# Substitutions in a Minibinder Against a Head GIN Domain-Containing Protein from *Persicobacter*

Target sequence: MKKLIPIILIIFTAVYSLQAKDLEKRTIEVSSFNKLHLGAAFNVYITQGKDCQMVIEGRGKDLDLVKVKESANSLSVNMRNGSYNTKKINIYLQLKDVNEIEVSGACSVYSKNAIRASALKMRLSGASNLKLELNAESLDLRSSGASNAMLVGNAENFSVNLSGASNVKAKDLITGQVKVAMSGASNLKIHAKDAIEGNCSGAASVKFTGDPQRVLVNTSGAGSVQRL
Starting binder sequence: DKFMDAQFNFREAAIDLIRLLASKDGKLKKEIKKAVKDLKKKFAELEKAAEENKKVNPQQAYLQLRMLEKLYDAVMAMAA

Co-folded model of the target and the binder:
């Protein structure tokens, strides 16, 4: 019994150690940027800090295929052609200021701290998962794909345009004024202190909490707006 | 909101499988098979949740489910 336990533990340790050797980290030198474009299908962890840094993690041969492009205060991360394992490619991205995030692939994007911005534009045209804590004066979210987003924190003005099959859970994003343009088969759950206005058509759904004094949302088709 | 939560979980599973299928590494067969099984489970849960929501807004529930069924069929065809 005691002799078998040590042998089993050694075998487990060797297996886990071998798997860990498949992953490496590389620091990618990046200039300051305020616009981020994510393609391909990465796991992305964003931290707001004092400077811009990028670390990529994965199998060395997969990391050789990561394409990083910089232009005009923009950072774009994609993949070259080749064979790779997208579930094992992590991007740890520190940014200083950000005013635009565009996701055109199937990335999973997570914030590690609260991201502060004056005005932040987010554009989702793929099938991605976003879980972000945000503190913004204005937030503009547009999604024409099939993405999930969970947004928490604060936004004084929130403009959200969902066309497609996206779900946005923003009940814990405390907002003052919300403008909605909902179509397709999308769902939005929000919290609004002051106002909600806009349009909800197709088969889209808007559900809200808070006690806004003004709710002016035109509904058509199978669109709906519901106080929770 | 059971229907909205089921849709969120289904999309998450679909996105995970799409990410695996976008990989061109033939060594992912076991991981893809597991993700296909999970997606099938999430779609069944989605269908059940849609039936409950049809009591409140049947046309919306039906159209939302149909859109996600098209996504399900497309991803499953990619995995075949």
């Amino acid at each position: 019994m005691k002799k078998l336990i040590p042998i089993i533990l050694i075998i487990f340790t060797a297996v886990y150690s071998l798997q860990a050797k498949d992953l490496e980290k590389r620091t990618i030198e990046v200039s300051s940027f305020n616009k981020l474009h994510l393609g391909a299908a990465f796991n992305v962890y964003i931290t707001q800090g004092k400077d811009c840094q990028m670390v990529i993690e994965g199998r060395g041969k997969d990391l050789d295929l990561v394409k990083v492009k910089e232009s005009a205060n923009s950072l774009s991360v994609n993949m070259r052609n080749g064979s790779y394992n997208t579930k094992k490619i992590n991007i740890y991205l520190q940014l200083k200021d950000v005013n635009e995030i565009e996701v055109s692939g199937a990335c999973s994007v997570y914030s590690k701290n609260a991201i502060r911005a004056s005005a932040l534009k987010m554009r989702l045209s793929g099938a991605s998962n976003l879980k972000l804590e945000l503190n913004a004066e204005s937030l503009d979210l547009r999604s024409s794909g099939a993405s999930n987003a969970m947004l928490v924190g604060n936004a004084e003005n929130f403009s959200v345009n969902l066309s497609g099959a996206s779900n946005v859970k923003a009940k814990d994003l405390i907002t003052g004024q919300v403008k909605v343009a909902m179509s397709g088969a999308s769902n939005l759950k929000i919290h609004a202190k002051d106002a909600i206005e806009g349009n909800c058509s197709g088969a889209a759904s808007v559900k809200f909490t808070g006690d806004p004094q003004r709710v002016l949302v035109n509904t058509s088709g199978a669109g709906s707006v519901q106080r929770l | 909101d059971k229907f909205m939560d089921a849709q969120f979980n289904f999309r998450e599973a679909a996105i995970d499988l799409i990410r695996l299928l976008a990989s061109k590494d033939g060594k992912l067969k076991k991981e893809i098979k597991k993700a296909v099984k999970d997606l099938k489970k999430k779609f069944a849960e989605l269908e059940k949740a849609a039936e409950e929501n049809k009591k409140v807004n049947p046309q919306q529930a039906y159209l939302q489910l149909r859109m996600l069924e098209k996504l399900y069929d497309a991803v499953m065809a990619m995995a075949a």

The target offered a ridged surface of strands and loops. Asparagines and serines, such as Asn43, Ser108, Asn148, Asn167 and Asn187, lay among small alanines, and lysines 87, 131, 169, 189 and 207 made much of the site positively charged. The binder was an 80-residue helical minibinder. Its helix 1 supplied most of the contacts and its helix 3 the rest, mainly around the target's Ala203 and Ala222.

Every structure and every effect on binding described here is computed, inferred from how a structure prediction model judged the interface, and none was measured. Each variant was compared with the baseline, the best design up to that point.

## A22K/S23A

These substitutions fell at the end of helix 1, where Ala22 became lysine and Ser23 became alanine. The variant was predicted to be strongly deleterious, so the baseline stood. In the baseline, both residues only grazed the target, Ala22 at Tyr84 and Ser23 at Tyr84, Asn85 and Thr86. The variant had no reliable predicted placement. One possible reason is that Lys22 brought positive charge close to the target's own Lys87 and Lys88.

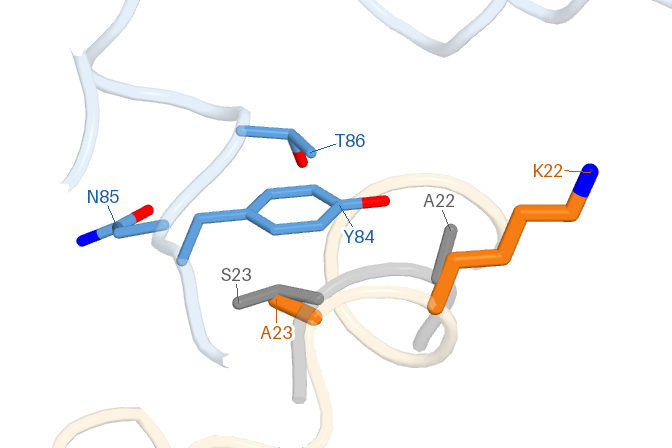
A22K and S23A, laid onto the earlier design's pose, near target Tyr84, Asn85 and Thr86; old side chains are gray, new ones orange and target residues blue. Dashes in these pictures mark polar contacts in a single prediction; the text counts only contacts that most of the models share.

## E12R/R19L

Both residues sat on helix 1, and the pair exchanged an acid for a base and a base for a hydrophobic residue. It was expected to reduce affinity greatly and was not adopted. Glu12 had formed a salt bridge with the target's Lys131, while Arg19 had hydrogen-bonded to Asn43 and Ser108 and packed against Ala41 and Ala106. The model could not place the variant dependably. Arginine at 12 would probably repel Lys131, and leucine at 19 cannot hydrogen-bond through its side chain; the two effects were not separated.

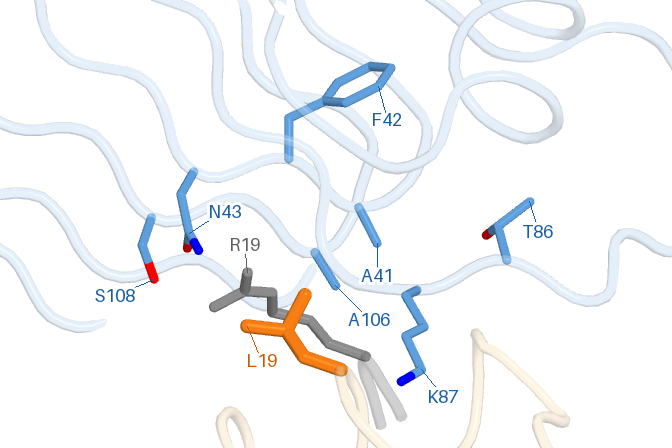
R19L beside target residues Ala41, Asn43, Ala106 and Ser108.

## D16Y/L20Y

Two tyrosines were introduced along helix 1. This variant was computed to be highly unfavorable, and the baseline remained in place. Neither Asp16 nor Leu20 had held a steady contact with the target, and the variant gave no trustworthy pose. The contacts therefore do not explain the loss.

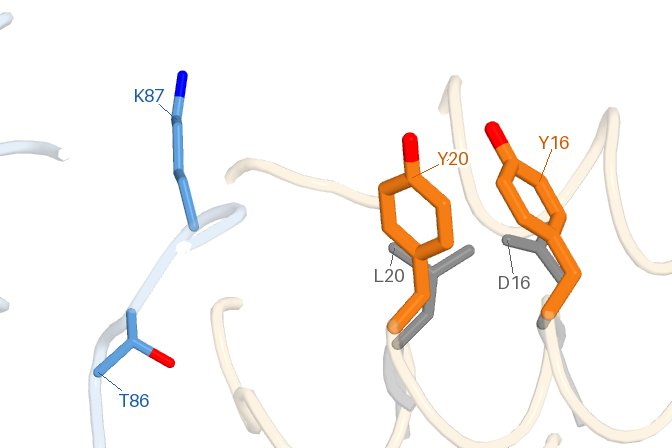
D16Y and L20Y, with target Thr86 and Lys87.

## E31N/Q59N

Here asparagine replaced Glu31 on helix 2 and Gln59 on helix 3. The variant was expected to be a weaker binder, and the baseline was kept. Residue 31 had no steady contact before or after. Gln59 had packed against the target's Ala222, which Asn59 only brushed, perhaps because its side chain is shorter. Ile15 also lost its packing on Asn129.

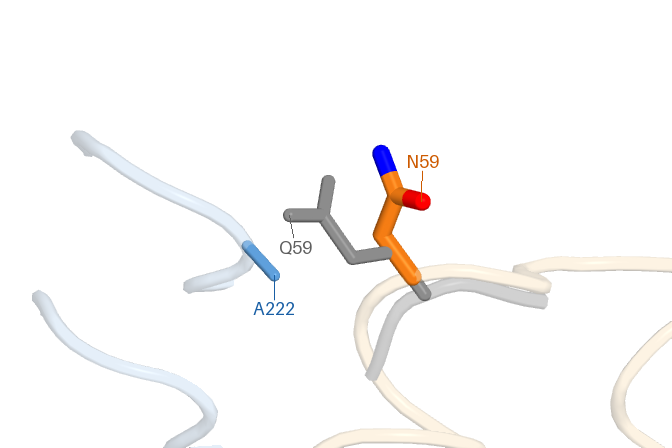
Q59N next to target Ala222.

## F8Y/S23Q

Phe8, in the middle of the helix 1 contact surface, gained a hydroxyl as tyrosine, and Ser23 became the longer glutamine. Together they were predicted to be severely harmful, leaving the baseline unchanged. Phe8 had packed on the target's Asn148, Ala149 and Lys169, with its backbone hydrogen-bonded to Asn148. No dependable pose emerged for the variant. The added hydroxyl may have been poorly tolerated where the ring had packed, but Gln23 could also have contributed.

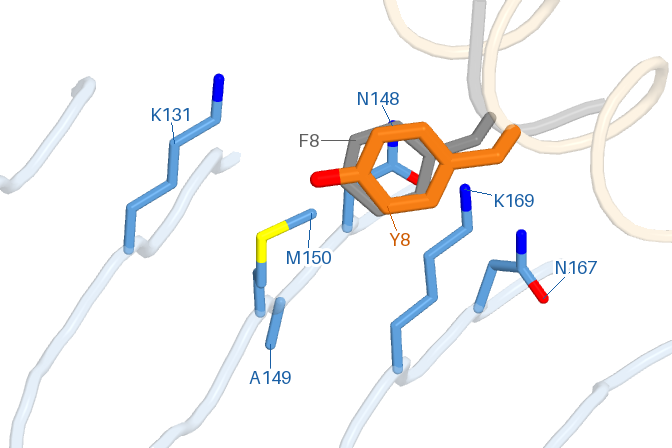
F8Y among target residues Asn148, Ala149, Asn167 and Lys169.

## D16Y/S23Y

Tyrosine returned at position 16, this time with a second tyrosine at 23. The variant was predicted to be essentially neutral and was not carried forward. Tyr16 made no steady contact, whereas Tyr23 packed on the target's Lys87 and Lys88. Arg11 exchanged packing on Ser166 for packing on Ala165. The new contacts at 23 evidently brought no clear predicted gain. Since D16Y was tolerated here, L20Y becomes the likelier source of the earlier D16Y/L20Y loss, though not a proven one.

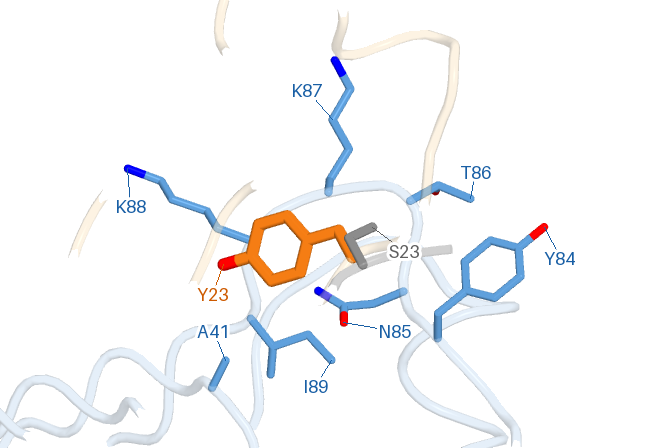
S23Y with target Tyr84, Lys87 and Lys88.

## F8K/R11Y

This pair put a charged chain at position 8 and an aromatic one at 11, both on helix 1. It was computed to be very unfavorable, so the baseline held. Besides the contacts of Phe8, the change removed an arginine that had packed on Asn148, Ser166 and Asn167 and hydrogen-bonded to Asn167 and the backbone of Ala165. The variant's pose was not reliable. Lys8 would replace a hydrophobic ring with positive charge near the target's Lys169, a plausible reason for part of the loss.

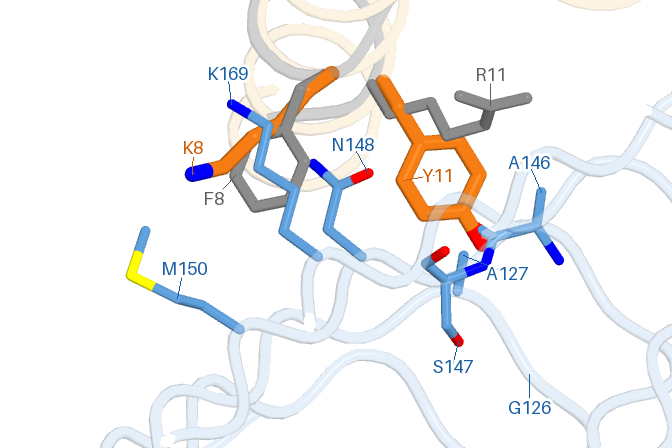
F8K and R11Y, laid onto the earlier design's pose, near target Ala146, Asn148 and Lys169.

## R11N/S23A

Arg11 was shortened to asparagine, and Ser23 again became alanine. The variant was expected to enhance affinity by a large margin, and it became the new baseline. Asn11 packed on the target's Ala146 and hydrogen-bonded to Asn148 and the backbone of Ala165, while Ala23 still made only light contact. Glu31 gained packing on Lys87, but Met4 lost a backbone hydrogen bond to Asn167 and Phe8 lost packing on Ala149. A compact, polar asparagine may suit this polar patch better than a long, charged arginine. The share owed to S23A is unknown.

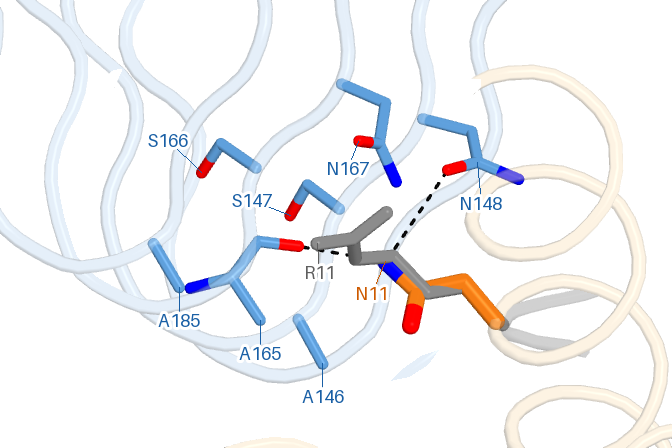
R11N with target Ala146, Asn148, Ala165 and Asn167.

## F8L/R19K

Two conservative-looking substitutions followed on helix 1: leucine for Phe8 and lysine for Arg19. They were predicted to be strongly deleterious, and the baseline was retained. Leu8 kept the backbone hydrogen bond to Asn148 but packed only on Lys169, losing Asn148 and Asn167. Lys19 kept its side-chain hydrogen bonds to Asn43 and Ser108 but lost the one to the backbone of Ala41. Leucine's smaller, non-aromatic side chain probably covered the site less well, although the two changes cannot be ranked.

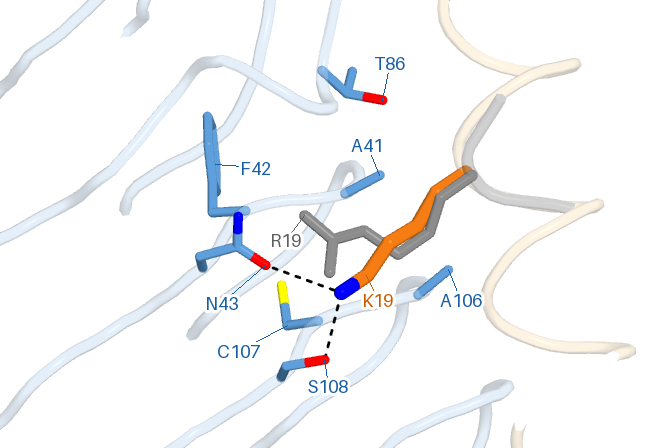
R19K beside target Ala41, Asn43, Ala106 and Ser108.

## D1E/Q60M

The first residue was lengthened from aspartate to glutamate, and Gln60 on helix 3 became methionine. The variant was expected to be a much weaker binder and was set aside. Asp1's salt bridge with the target's Lys207 gave way to glancing contact with Lys189 and Lys207. Gln60 had hydrogen-bonded to Ser224 and to the backbones of Ala204 and Ala222; Met60 packed on Ser205, Ala222 and Ser224 without those bonds. Methionine's largely nonpolar side chain probably could not make up for the lost amide.

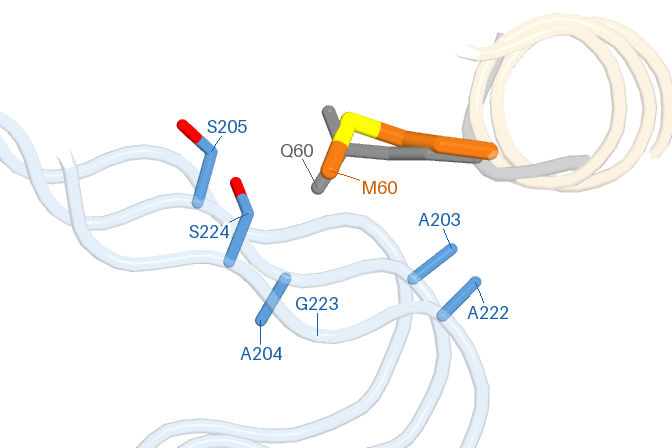
Q60M with target Ala204, Ala222 and Ser224.

## F8W/L68M

Tryptophan, a larger aromatic residue, replaced Phe8, and methionine replaced Leu68 on helix 3. The pair was computed to be favorable, a plain improvement, and became the baseline. Trp8 kept the backbone hydrogen bond to Asn148 and packed on Asn148, Ala149, Met150, Asn167 and Lys169, two residues more than Phe8 had reached. Met68 packed on Ala165, which Leu68 had only skimmed. The broader ring system plausibly helped by covering more surface, but L68M may have contributed too.

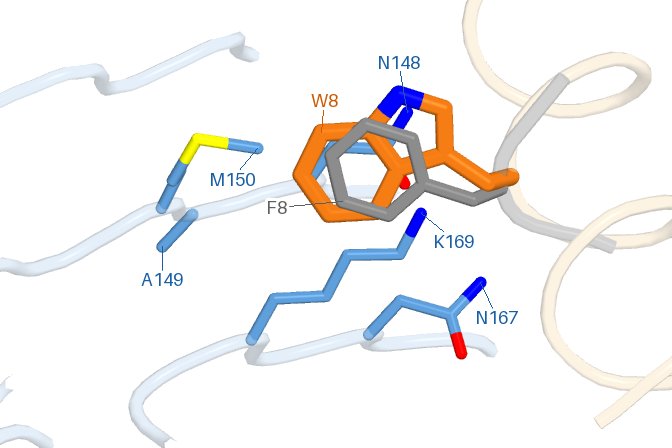
F8W across target Asn148, Ala149, Met150, Asn167 and Lys169.

## M4Q/Q7H

Two neighbors near the start of helix 1 were changed, Met4 to glutamine and Gln7 to histidine. The variant was predicted to be harmless but no better, so the baseline stayed. Gln4 kept its packing on Lys169, Asn187 and Lys189 and added hydrogen bonds to Asn167. His7 kept its bond to Asn187 and exchanged one to the backbone of Ala185 for one to the backbone of Ala165. Both new side chains can hydrogen-bond, which may be why this polar area accepted them.

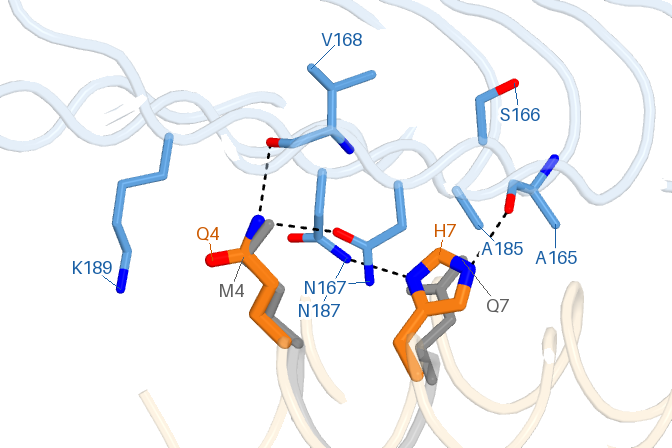
M4Q and Q7H near target Ala165, Asn167, Ala185 and Asn187.

## Q7L/L20K

Position 7 now received a hydrophobic leucine, while Leu20 became lysine. This was expected to reduce affinity sharply, and the variant was dropped. Leu7 only skimmed Asn167, Ala185 and Asn187, with both of Gln7's side-chain hydrogen bonds gone. Lys20 lost the packing on the target's Lys87 that Leu20 had made in this baseline. Leucine's inability to hydrogen-bond likely hurt at 7, but like charges near Lys87 may also have mattered.

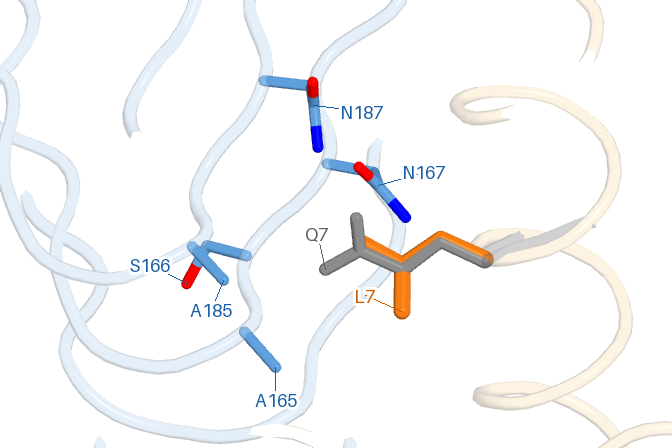
Q7L with target Asn167, Ala185 and Asn187.

## W8F/A23M

Position 8 went back to phenylalanine, and Ala23 became the bulkier methionine. The variant was predicted to be strongly harmful, so Trp8 and Ala23 remained in the baseline. Phe8 lost the packing on Ala149 and Met150. Met23 packed on Asn85, Thr86 and Lys87, but the backbone hydrogen bond between residue 23 and Tyr84 disappeared. The smaller ring's reduced coverage is a likely factor, though the blame cannot be divided.

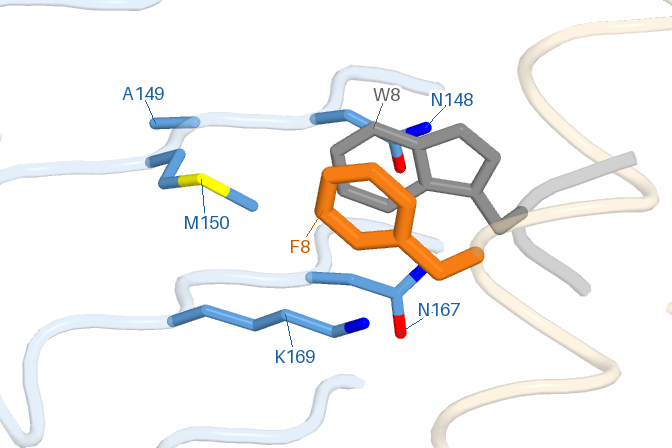
W8F with target Asn148, Ala149, Met150, Asn167 and Lys169.

## D5Q/Q59L

Asp5 on helix 1 lost its charge as glutamine, and Gln59 on helix 3 became leucine. The variant was computed to be neutral, and the baseline was left as it was. Gln5 replaced a salt bridge to the target's Lys169 with a hydrogen bond, while Leu59 packed on Ala222 just as Gln59 had. Keeping a polar partner for Lys169 may have limited the cost.

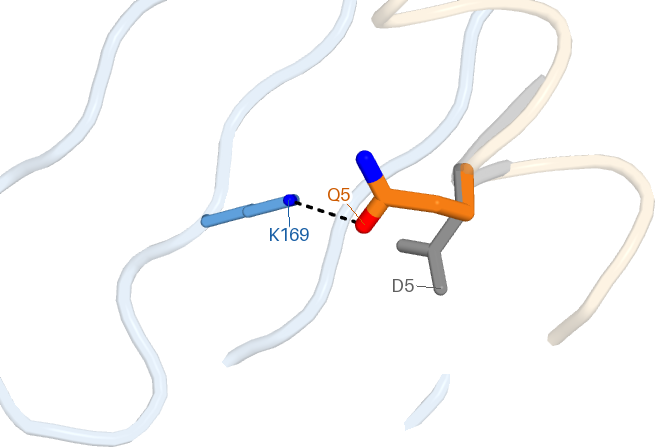
D5Q facing target Lys169.

## D5A/L63F

Alanine now took position 5, and Leu63 on helix 3 was enlarged to phenylalanine. The variant was expected to be a weaker binder and was not adopted. Ala5 made no steady contact, so the salt bridge to Lys169 was lost outright. Phe63 did pack on Ala203, but Met4 lost its packing on Lys169 and Arg19 its backbone hydrogen bond to Thr86. Losing any polar partner for Lys169 may explain the drop, although L63F could share in it.

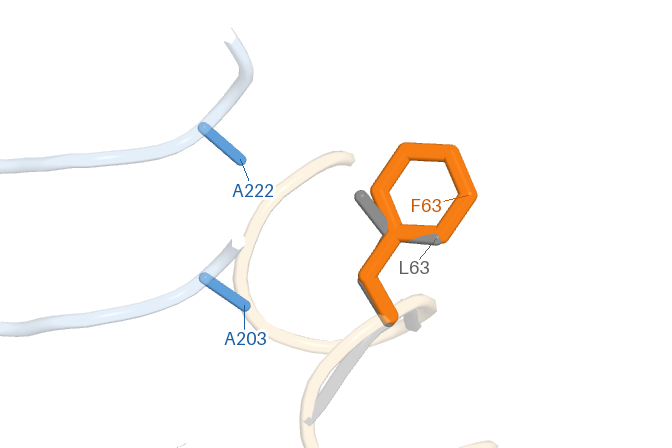
L63F near target Ala203 and Ala222.

## The best design

The best design carried R11N, S23A, F8W and L68M, and was predicted to be a far stronger binder than the starting design.

Final binder sequence: DKFMDAQWNFNEAAIDLIRLLAAKDGKLKKEIKKAVKDLKKKFAELEKAAEENKKVNPQQAYLQLRMMEKLYDAVMAMAA

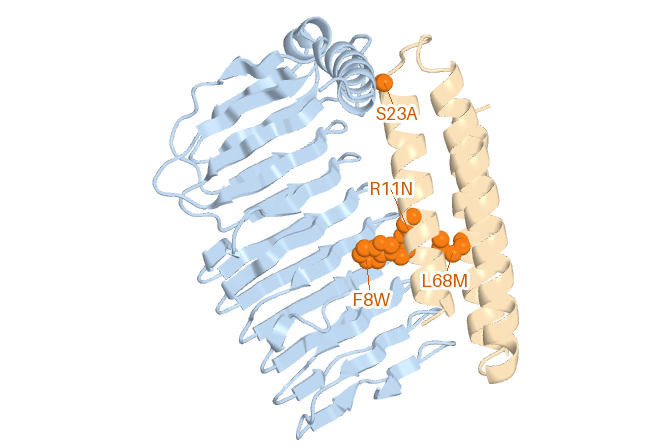
The whole final complex, with the target pale blue, the binder pale orange and the side chains that differ from the start shown as orange spheres.

## What this target wants from a binder

The predictions favor a helix 1 that sets one broad aromatic residue among polar and acidic ones. At position 8, tryptophan did best over Asn148, Met150 and Lys169; tyrosine, lysine, leucine and a return to phenylalanine all fell, each alongside another change. Position 11 favored compact asparagine, and position 7 a side chain that can hydrogen-bond, either glutamine or histidine. Arginine was favored at 19, where leucine and lysine both appeared in losing pairs.

The target's lysines call for acidic or polar partners: aspartate at 1, aspartate or glutamine at 5, and probably glutamate at 12. On helix 3, glutamine at 60 appears valuable for its hydrogen bonds, while 59 needs enough reach to pack on Ala222.

The main things to avoid are added positive charge near the target's lysines and hydrophobic replacements for side chains that hydrogen-bond. Extra contact alone is a poor guide, as S23Y showed. Because substitutions were tested in pairs, these remain preferences suggested by the model, not established rules.